# Substitutions in a minibinder against a TfoX N-terminal domain-containing protein

The target is a TfoX N-terminal domain-containing protein from the FCB group.

Target sequence: MAADGSLTRRVRAALAHIPQVEEKAMFGGRVFMVNGKMCMSVGHDRLMCRVDPAIHESVLERNGCRTVVMGGRSYRGYVYVNEAGLATREDFDYWVGLALGNNAKAKPSARRRPK

Starting binder: QLEELLEEAREVLKVFPYLSLSTQIWTYIMFYEQVERVFEEHGLEFEEEEEEEEEEEEEEGEEDEEEREELYNQMMNLYNQLERAARQAERNNQ

Here is the predicted structure of the unmutated complex.
């Protein structure tokens, strides 16, 4: 209840000045798309951010940040940030700024066309 | 719970091949995360396939067709495990 409303509202407010922001509900969480590209998502007591892969190791030094690992595969440039990593306004603004900065320079991905 | 997640997954799988690669990655991560959570809540274990060729997928190219197929296969693997769990729960309710 609080996690679904509180963090989601914080992210929504932080992105309110940006045109072309879309929200999608997905698998118990919420995804924020900026300029048609995935930027951040809110899940159970965590923020997921896409950051510049070049700084992946350096951002892991921050408290509450960890690499996304699924199925034995590490996803460089994808991090989870827990409540400890979002405890202050400064911490929260740090992650939003990094995600937006990466989003602005992210390349379009190739996709399959239906036949 | 299980049934509702299964229904959402079915809808997502219909469009999954047409999503951009980055959207496919996000979708997979979120689906994996939710399946893991739901299985834990039900006292279930799901099978995790070990990656054998991680290094082959480290470089990003202009054409990521093999990575897209791998992601789709991983989505289907999770879906099939979820479907089996939902069927089992249905039988136990009788």
């Amino acid at each position: 209840m609080a996690a679904d409303g509180s963090l989601t509202r914080r992210v929504r407010a932080a992105l309110a000045h940006i045109p072309q922001v879309e929200e999608k509900a997905m698998f118990g969480g919420r995804v924020f798309m900026v300029n048609g590209k995935m930027c951040m998502s809110v899940g159970h007591d965590r923020l997921m951010c896409r950051v510049d892969p070049a700084i992946h190791e350096s951002v892991l030094e921050r408290n509450g940040c960890r690499t996304v690992v699924m199925g034995g595969r590490s996803y460089r440039g994808y991090v989870y940030v827990n409540e400890a990593g979002l405890a202050t306004r400064e911490d929260f603004d740090y992650w939003v700024g990094l995600a937006l900065g990466n989003n602005a320079k992210a390349k379009p991905s190739a996709r399959r066309r239906p036949k | 719970q299980l049934e509702e997640l299964l229904e959402e997954a079915r809808e997502v799988l219909k469009v999954f091949p047409y999503l951009s690669l980055s959207t496919q990655i996000w979708t997979y991560i979120m689906f994996y995360e939710q399946v893991e959570r739901v299985f834990e809540e039900h006292g279930l274990e799901f099978e995790e396939e070990e990656e054998e060729e991680e290094e082959e997928e480290e470089e990003e190219g202009e054409e990521d067709e093999e990575e897209r197929e791998e992601l789709y296969n991983q989505m289907m693997n999770l879906y099939n495990q979820l479907e089996r769990a939902a069927r089992q729960a249905e039988r136990n309710n009788q």

Every structure and binding change described here is computed by a model, not observed in an experiment.

## Proline 17 to glycine, glutamate 49 to glutamine, glutamate 65 to aspartate

In the binder, Pro17 (helix 1) and Glu65 (helix 3) have no stable target contacts, and loop residue Glu49 grazes target Gly71. In silico, these substitutions should not appreciably alter affinity. Gly17 gains a backbone hydrogen bond to target Arg111, while the other two make no lasting contact. The starting binder remains the template, the design on which the next mutant is built.

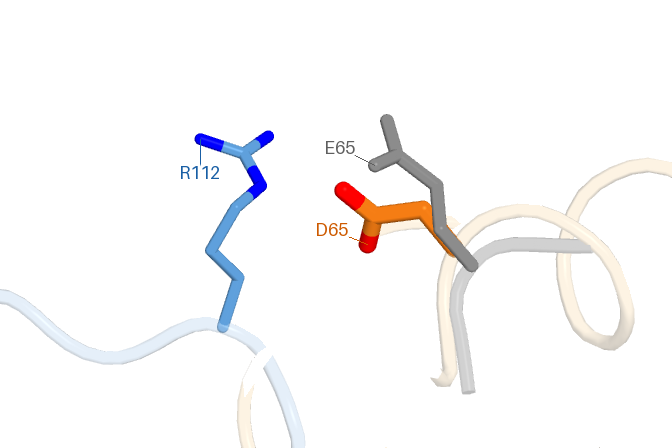
Glutamate 65 to aspartate near target Arg112, with the old side chain gray, the new one orange and the target blue. Dashes in these pictures mark polar contacts in a single prediction; the text follows the consensus of the predictions, so the two can differ.

## Arginine 37 to tyrosine, glutamate 67 to aspartate

The binder's Arg37, on helix 2, packs against and hydrogen-bonds to target His44, and its Glu67, on helix 3, forms a salt bridge with target Arg73. The pair is predicted to leave binding about as it is. Tyrosine keeps the packing without the hydrogen bond, and aspartate keeps the bridge. The template stays.

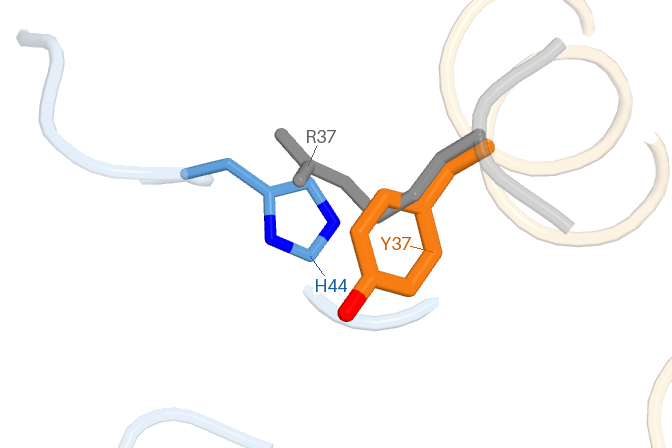
Arginine 37 to tyrosine beside target His44.

## Threonine 23 to aspartate, glutamate 49 to proline, glutamate 51 to valine

Thr23, on binder helix 2, rests against target Met38, while the two loop glutamates brush target Gly71 and Gly72. Swapped into the template, these residues boost predicted binding, and the mutant becomes the new template.

Asp23 and Pro49 keep their predecessors' contacts, and Val51 packs against target Arg73. The binder's Trp26 adds a hydrogen bond to target Ser41 and contact with target Cys49. Better seating of helix 2 may contribute, but no substitution can be credited alone.

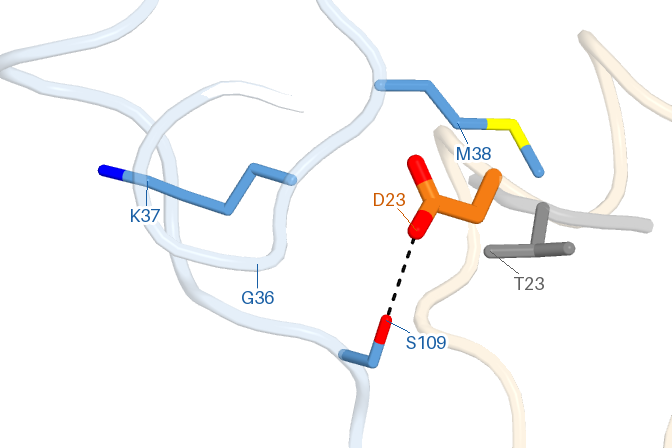
Threonine 23 to aspartate with target Gly36, Lys37, Met38 and Ser109.

## Aspartate 23 to leucine, glutamate 33 to leucine

On binder helix 2, Asp23 touches target Met38, while Glu33 forms a salt bridge with target Arg46, hydrogen-bonds to Tyr80 and touches Met70. The computed effect on binding is roughly neutral. The binder shifts, bringing Leu23 to target Lys24 and Leu33 against target His44 and Met70. New packing around target Met26 and Phe27 may offset the lost polar contacts. Neither substitution is kept.

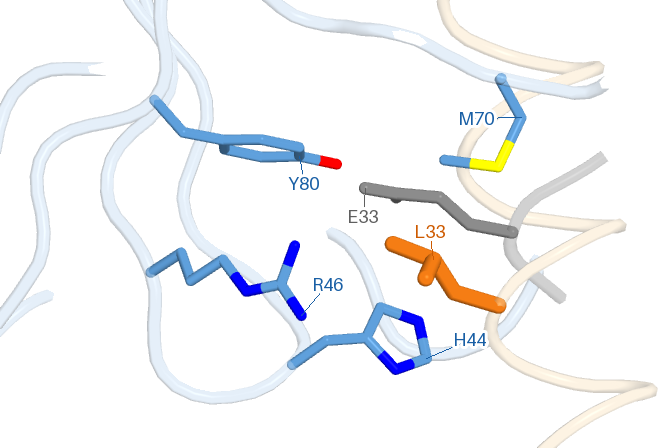
Glutamate 33 to leucine with target His44, Arg46, Met70 and Tyr80.

## Aspartate 23 to leucine, arginine 68 to lysine, glutamate 70 to alanine

The binder's Asp23 lies against target Met38. On helix 3, Arg68 has no stable partner and Glu70 skims target Arg73. With these substitutions present, the binder's hold is expected to loosen, so they are dropped.

Leu23 still touches target Met38, and Lys68 and Ala70 make no lasting contact. Hydrogen bonds from the binder's Ser22 backbone to target Tyr78 and from its Trp26 to target Ser41 disappear. Helix 2 may sit less well, though leucine 23 was tolerated in the previous mutant.

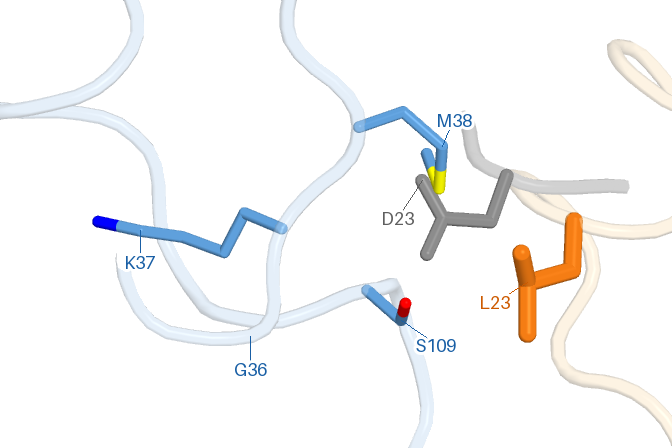
Aspartate 23 to leucine with target Gly36, Lys37, Met38 and Ser109.

## Valine 12 to threonine, tyrosine 32 to valine, glutamate 70 to alanine

The binder's Val12 (helix 1) contacts target Phe27, Tyr32 (helix 2) covers target Met70 and Gly71, and Glu70 grazes target Arg73. What this mutant produces is essentially unaltered predicted binding. Threonine, shaped like valine, keeps its contact, while Ala70 has none. Val32 retains only target Met70, but the binder's Glu48 now reaches Met70 and Gly71, perhaps compensating. The template is unchanged.

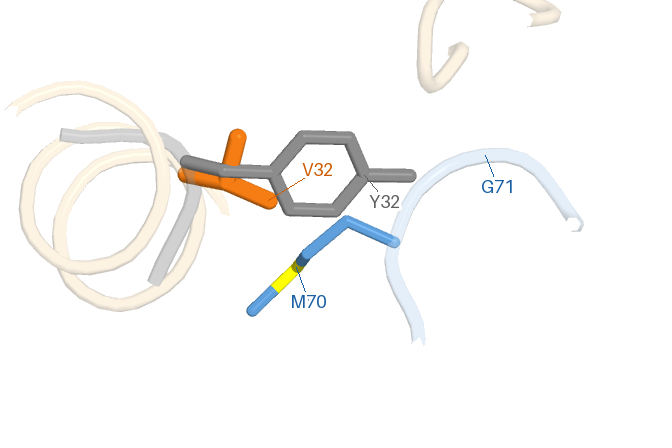
Tyrosine 32 to valine beside target Met70 and Gly71.

## Leucine 5 to phenylalanine, isoleucine 25 to leucine, glutamate 70 to lysine

Leu5, on binder helix 1, meets target Phe27, and Ile25, on helix 2, meets target Tyr75 and Tyr78. Binder Glu70 brushes target Arg73. In silico, affinity should stay about level. Both hydrophobic replacements keep their aromatic partners, suggesting some freedom of shape, and Lys70 has no stable contact. None is retained.

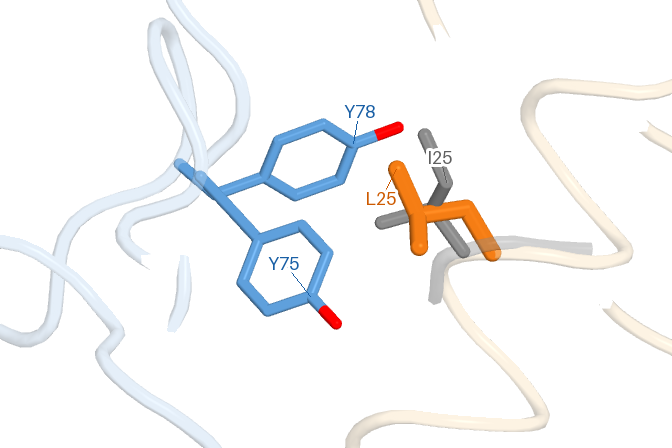
Isoleucine 25 to leucine beside target Tyr75 and Tyr78.

## Glutamate 67 to aspartate, leucine 71 to phenylalanine

On binder helix 3, Glu67 pairs with target Arg73, and Leu71 just reaches target Tyr75. These substitutions leave modelled binding much the same. The shorter Asp67 loses the salt bridge this time, while the larger Phe71 packs against target Arg73 and Tyr75, possibly an even trade. The template stays.

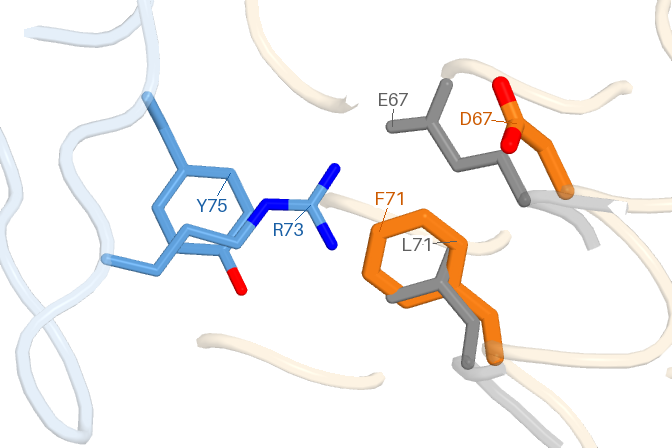
Leucine 71 to phenylalanine and glutamate 67 to aspartate with target Arg73 and Tyr75.

## Glutamate 8 to leucine, leucine 19 to proline

Glu8, on binder helix 1, touches target Met26 and Phe27 and hydrogen-bonds to the Phe27 backbone. Loop residue Leu19 skims target Ser109. Introduced into the template, the pair impairs predicted binding and is discarded.

Leu8 keeps only the Phe27 packing, Pro19 grazes target Ala110 and Arg112, and the binder's Trp26 loses its bond to target Ser41. Either the altered packing or proline's backbone restriction could be responsible.

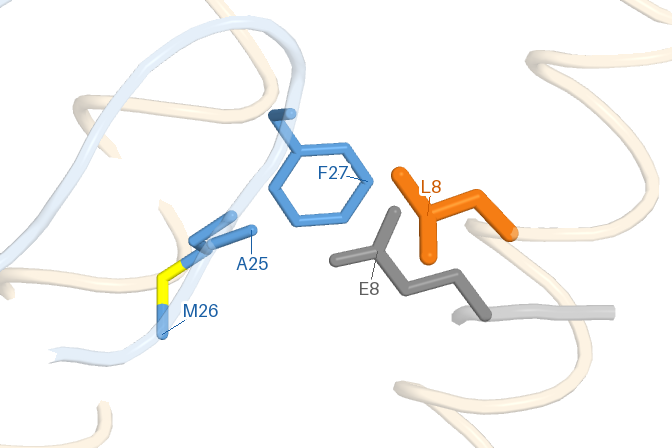
Glutamate 8 to leucine with target Ala25, Met26 and Phe27.

## Arginine 37 to lysine, glutamate 58 to alanine

In this template, binder Arg37 lies against target His44, and loop residue Glu58 brushes target Arg76. The expected effect on binding is neutral. Lysine, also long and positively charged, preserves the packing, and alanine gives up only a marginal contact. Neither is carried forward.

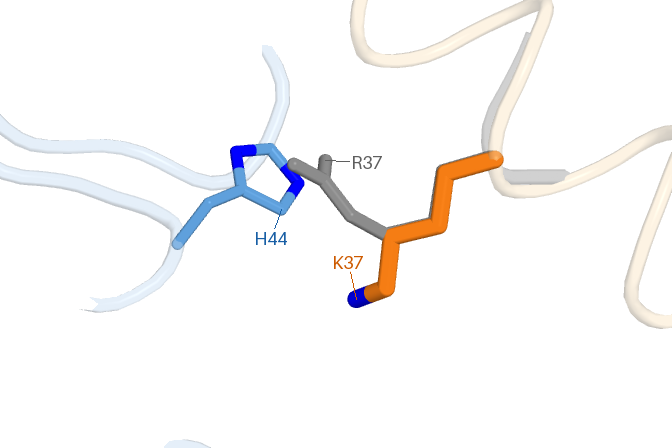
Arginine 37 to lysine beside target His44.

## Glutamate 8 to alanine, serine 22 to alanine, glutamine 34 to arginine

The binder's Glu8 touches target Met26 and bonds to the Phe27 backbone. On helix 2, the Ser22 backbone bonds to target Tyr78, and Gln34 contacts target Phe27. With these substitutions, the predicted grip roughly holds, and the template stays.

Ala8 and Arg34 both touch target Phe27, although the hydrogen bond from position 8 is gone. Ala22 adds contact with target Arg50 and keeps its backbone bond, which needs no serine hydroxyl.

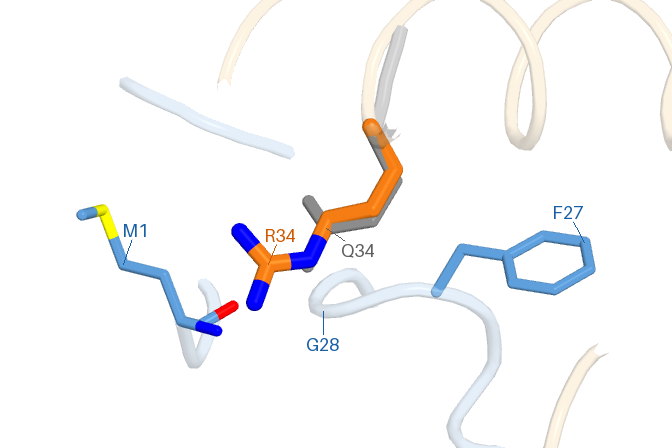
Glutamine 34 to arginine with target Met1, Phe27 and Gly28.

## Alanine 9 to leucine, isoleucine 29 to leucine, glutamine 34 to tryptophan

The binder's Ala9 (helix 1) grazes target Phe27, and its Gln34 rests against that ring. Ile29 (helix 2) sits among target Met48, Val68, Met70, Tyr75 and Tyr78. The model's result is weaker binding, and the mutant is set aside.

Leu9 and Trp34 both pack against target Phe27, but the binder's Leu5 and Met30 lose it, suggesting crowding. Leu29, branched differently from isoleucine, no longer reaches target Met48, which may also matter.

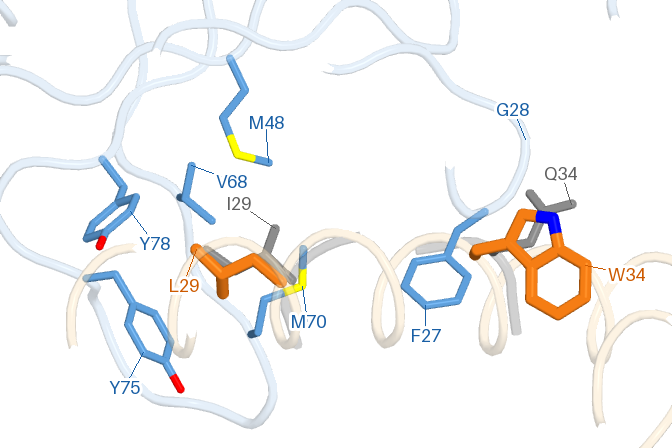
Isoleucine 29 to leucine and glutamine 34 to tryptophan with target Phe27, Gly28, Met48, Val68, Met70, Tyr75 and Tyr78.

## Phenylalanine 31 to leucine, glutamate 60 to glutamine

Phe31, on binder helix 2, contacts target Phe27, while loop residue Glu60 has no stable partner. In silico, these substitutions should make little difference to affinity. Leucine keeps the contact, so an aromatic ring seems unnecessary here, and Gln60 remains unpartnered. The template is unchanged.

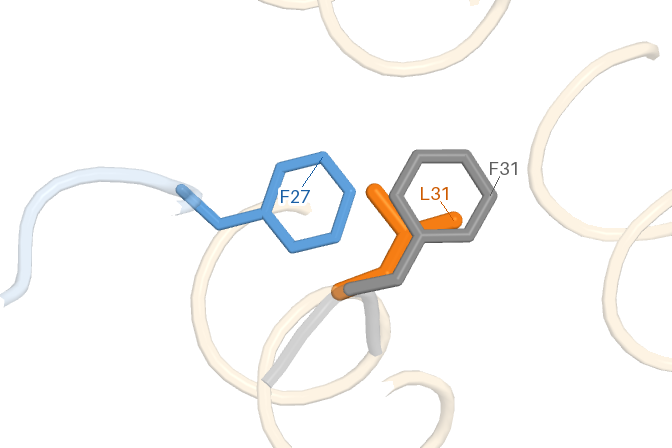
Phenylalanine 31 to leucine beside target Phe27.

## Alanine 9 to leucine, valine 12 to phenylalanine, tryptophan 26 to serine

The binder's Ala9 and Val12 adjoin target Phe27. Trp26, on helix 2, packs against target Met38 through Ser41, Met48 through Arg50, and Tyr78, and hydrogen-bonds to Ser41. This combination greatly weakens predicted binding and is rejected.

Ser26 only touches target Met38 and bonds to target Tyr78, probably leaving a largely hydrophobic pocket unfilled. The helix 1 changes may share the blame, since Leu9 makes no stable contact and Phe12 moves to target Met26.

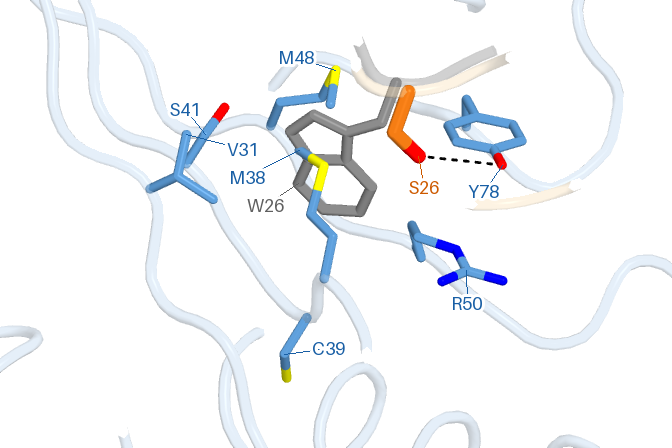
Tryptophan 26 to serine with target Val31, Met38, Cys39, Ser41, Met48, Arg50 and Tyr78.

## Methionine 30 to tyrosine, glutamine 34 to threonine, arginine 68 to serine

Met30, on binder helix 2, lies among target Met26, Phe27, Gly29, Val31 and Ser41. The binder's Gln34 touches target Phe27, and Arg68 has no lasting contact. Placed in the template, the substitutions impair computed binding and are not kept.

Thr34 retains its contact and Ser68 has none. Tyr30 gains hydrogen bonds to the backbone of target Arg30 and Val42, but the binder's Trp26 loses target Cys39 and Met40. The rigid ring may displace its neighbor where flexible methionine does not.

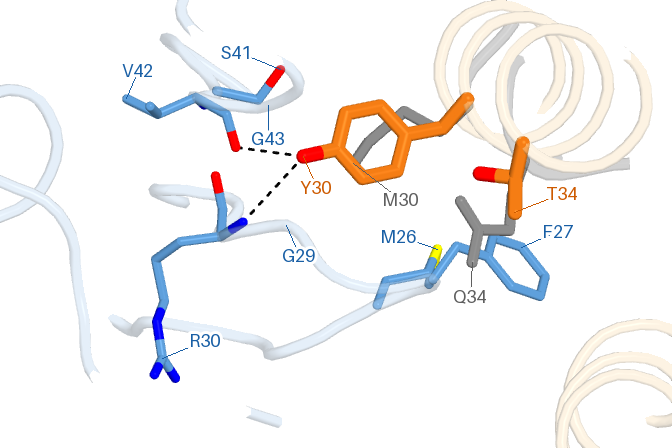
Methionine 30 to tyrosine and glutamine 34 to threonine with target Met26, Phe27, Gly29, Arg30, Ser41, Val42 and Gly43.

## Glutamate 8 to arginine, alanine 9 to phenylalanine, isoleucine 29 to histidine

The binder's Glu8 bonds to the target Phe27 backbone, Ala9 grazes that residue, and Ile29 occupies the patch around target Met48, Val68 and Met70. The predicted effect is strongly unfavorable for binding, so the template stays.

Arg8 keeps Phe27 packing without the bond, and Phe9 finds no stable partner. His29 keeps all of isoleucine's neighbors, but burying a polar ring among them is plausibly costly. The binder's Ser22 and Trp26 also lose their hydrogen bonds to the target.

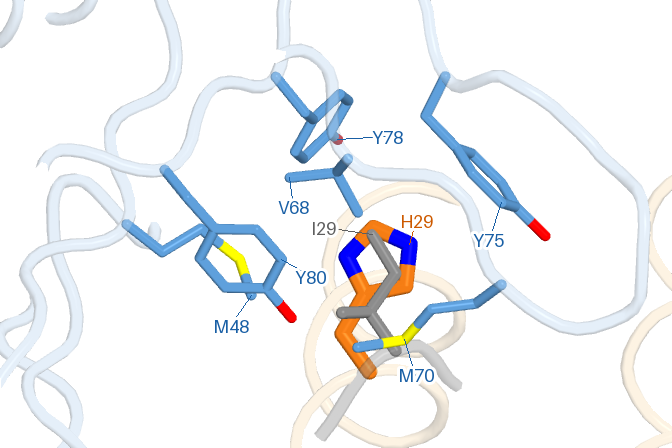
Isoleucine 29 to histidine with target Met48, Val68, Met70, Tyr75, Tyr78 and Tyr80.

## Tryptophan 26 to phenylalanine, glutamate 58 to valine

The binder's Trp26 fills the pocket around target Met38, Met48 and Tyr78 and bonds to Ser41, while Glu58 skims target Arg76. With both substitutions present, the hold is predicted to tighten, and this mutant becomes the template.

Phe26 gives up the hydrogen bond and target Cys49 and Arg50, but gains target Val31. Elsewhere, the binder's Asp23 and Tyr32 bond to the backbones of target Met38 and Gly71, respectively, and its Thr27 meets target Met26. The smaller ring may let helix 2 settle better. Val58 makes no stable contact, though its contribution is not isolated.

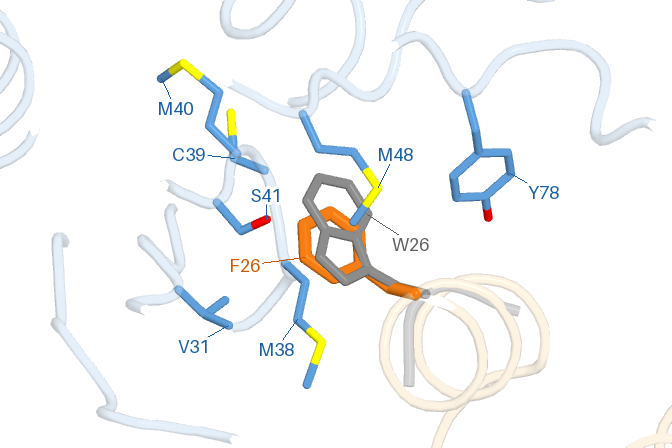
Tryptophan 26 to phenylalanine with target Val31, Met38, Cys39, Met40, Ser41, Met48 and Tyr78.

## Glutamate 8 to alanine, glutamate 57 to threonine

The binder's Glu8 touches target Met26 and bonds to the Phe27 backbone, and loop residue Glu57 forms a salt bridge with target Arg76. The outcome is nearly unaltered modelled binding. Ala8 keeps only Phe27 packing and Thr57 loses its partner, so both polar interactions appear dispensable. Neither substitution is adopted.

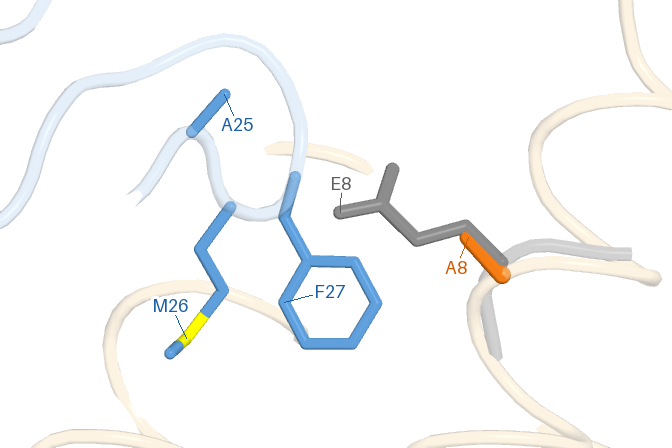
Glutamate 8 to alanine with target Ala25, Met26 and Phe27.

## Glutamate 8 to isoleucine, arginine 37 to lysine, glutamate 65 to aspartate

In this template, binder Glu8 bonds to the target Phe27 backbone, Arg37 bonds to target His44, and Glu65 forms a salt bridge with target Arg111. In silico, these substitutions should lower affinity, and they are dropped.

All these polar links vanish: Ile8 only packs against Phe27, Lys37 grazes His44 and Asp65 has no stable partner. Because alanine at position 8 is tolerated, that hydrogen bond alone cannot explain the result. The losses may add up, or isoleucine may fit poorly.

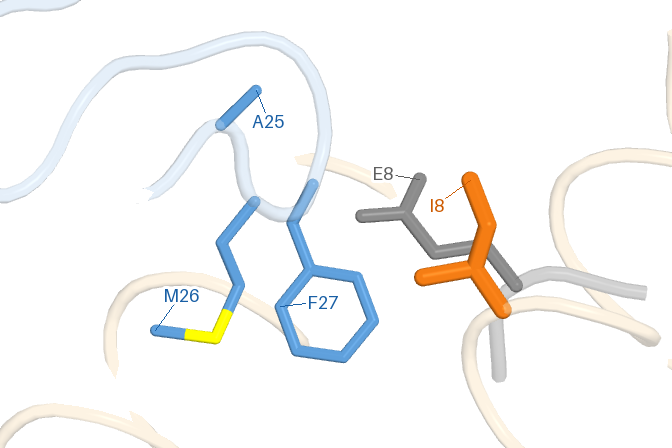
Glutamate 8 to isoleucine with target Ala25, Met26 and Phe27.

## The final design

The best design carries threonine 23 to aspartate, tryptophan 26 to phenylalanine, glutamate 49 to proline, glutamate 51 to valine and glutamate 58 to valine. It is predicted to bind far better than the starting binder, with a confidently modelled interface.

Final binder: QLEELLEEAREVLKVFPYLSLSDQIFTYIMFYEQVERVFEEHGLEFEEPEVEEEEEEVEEGEEDEEEREELYNQMMNLYNQLERAARQAERNNQ

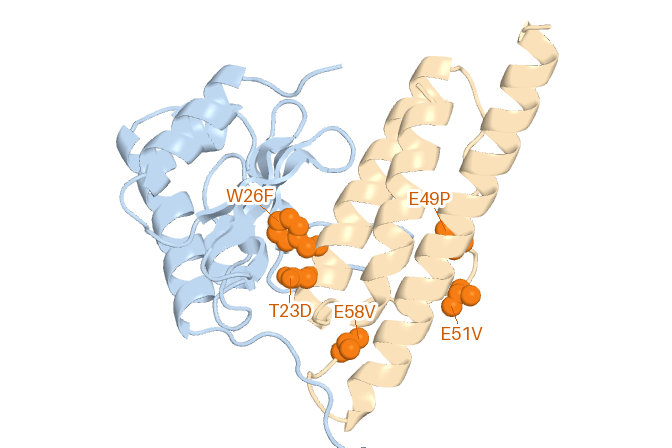
The final complex, with the target pale blue, the binder pale orange and side chains that differ from the start as orange spheres.

## What this target wants from a binder

The predictions favor a hydrophobic face on binder helix 2, laid against the target's strands. Position 26 appears to need an aromatic side chain, preferably phenylalanine, for the pocket around target Val31, Met38, Met48 and Tyr78. Isoleucine suits position 29, beside target Val68 and Met70, and flexible methionine suits position 30. Position 25 accepts isoleucine or leucine against target Tyr75 and Tyr78, and aspartate at 23 can bond to the target Met38 backbone.

Binder positions 5, 8, 12, 31 and 34 surround target Phe27 and tolerate several substitutions, with glutamate or alanine favored at 8. The salt bridges from binder positions 33, 57 and 67 each seem expendable, although losing several polar links together may be costly.

The predictions argue against a small or polar residue at 26 or 29, tyrosine at 30, and added bulk at 9 near target Phe27. These cautions all come from mutants with several substitutions, so each remains an inference.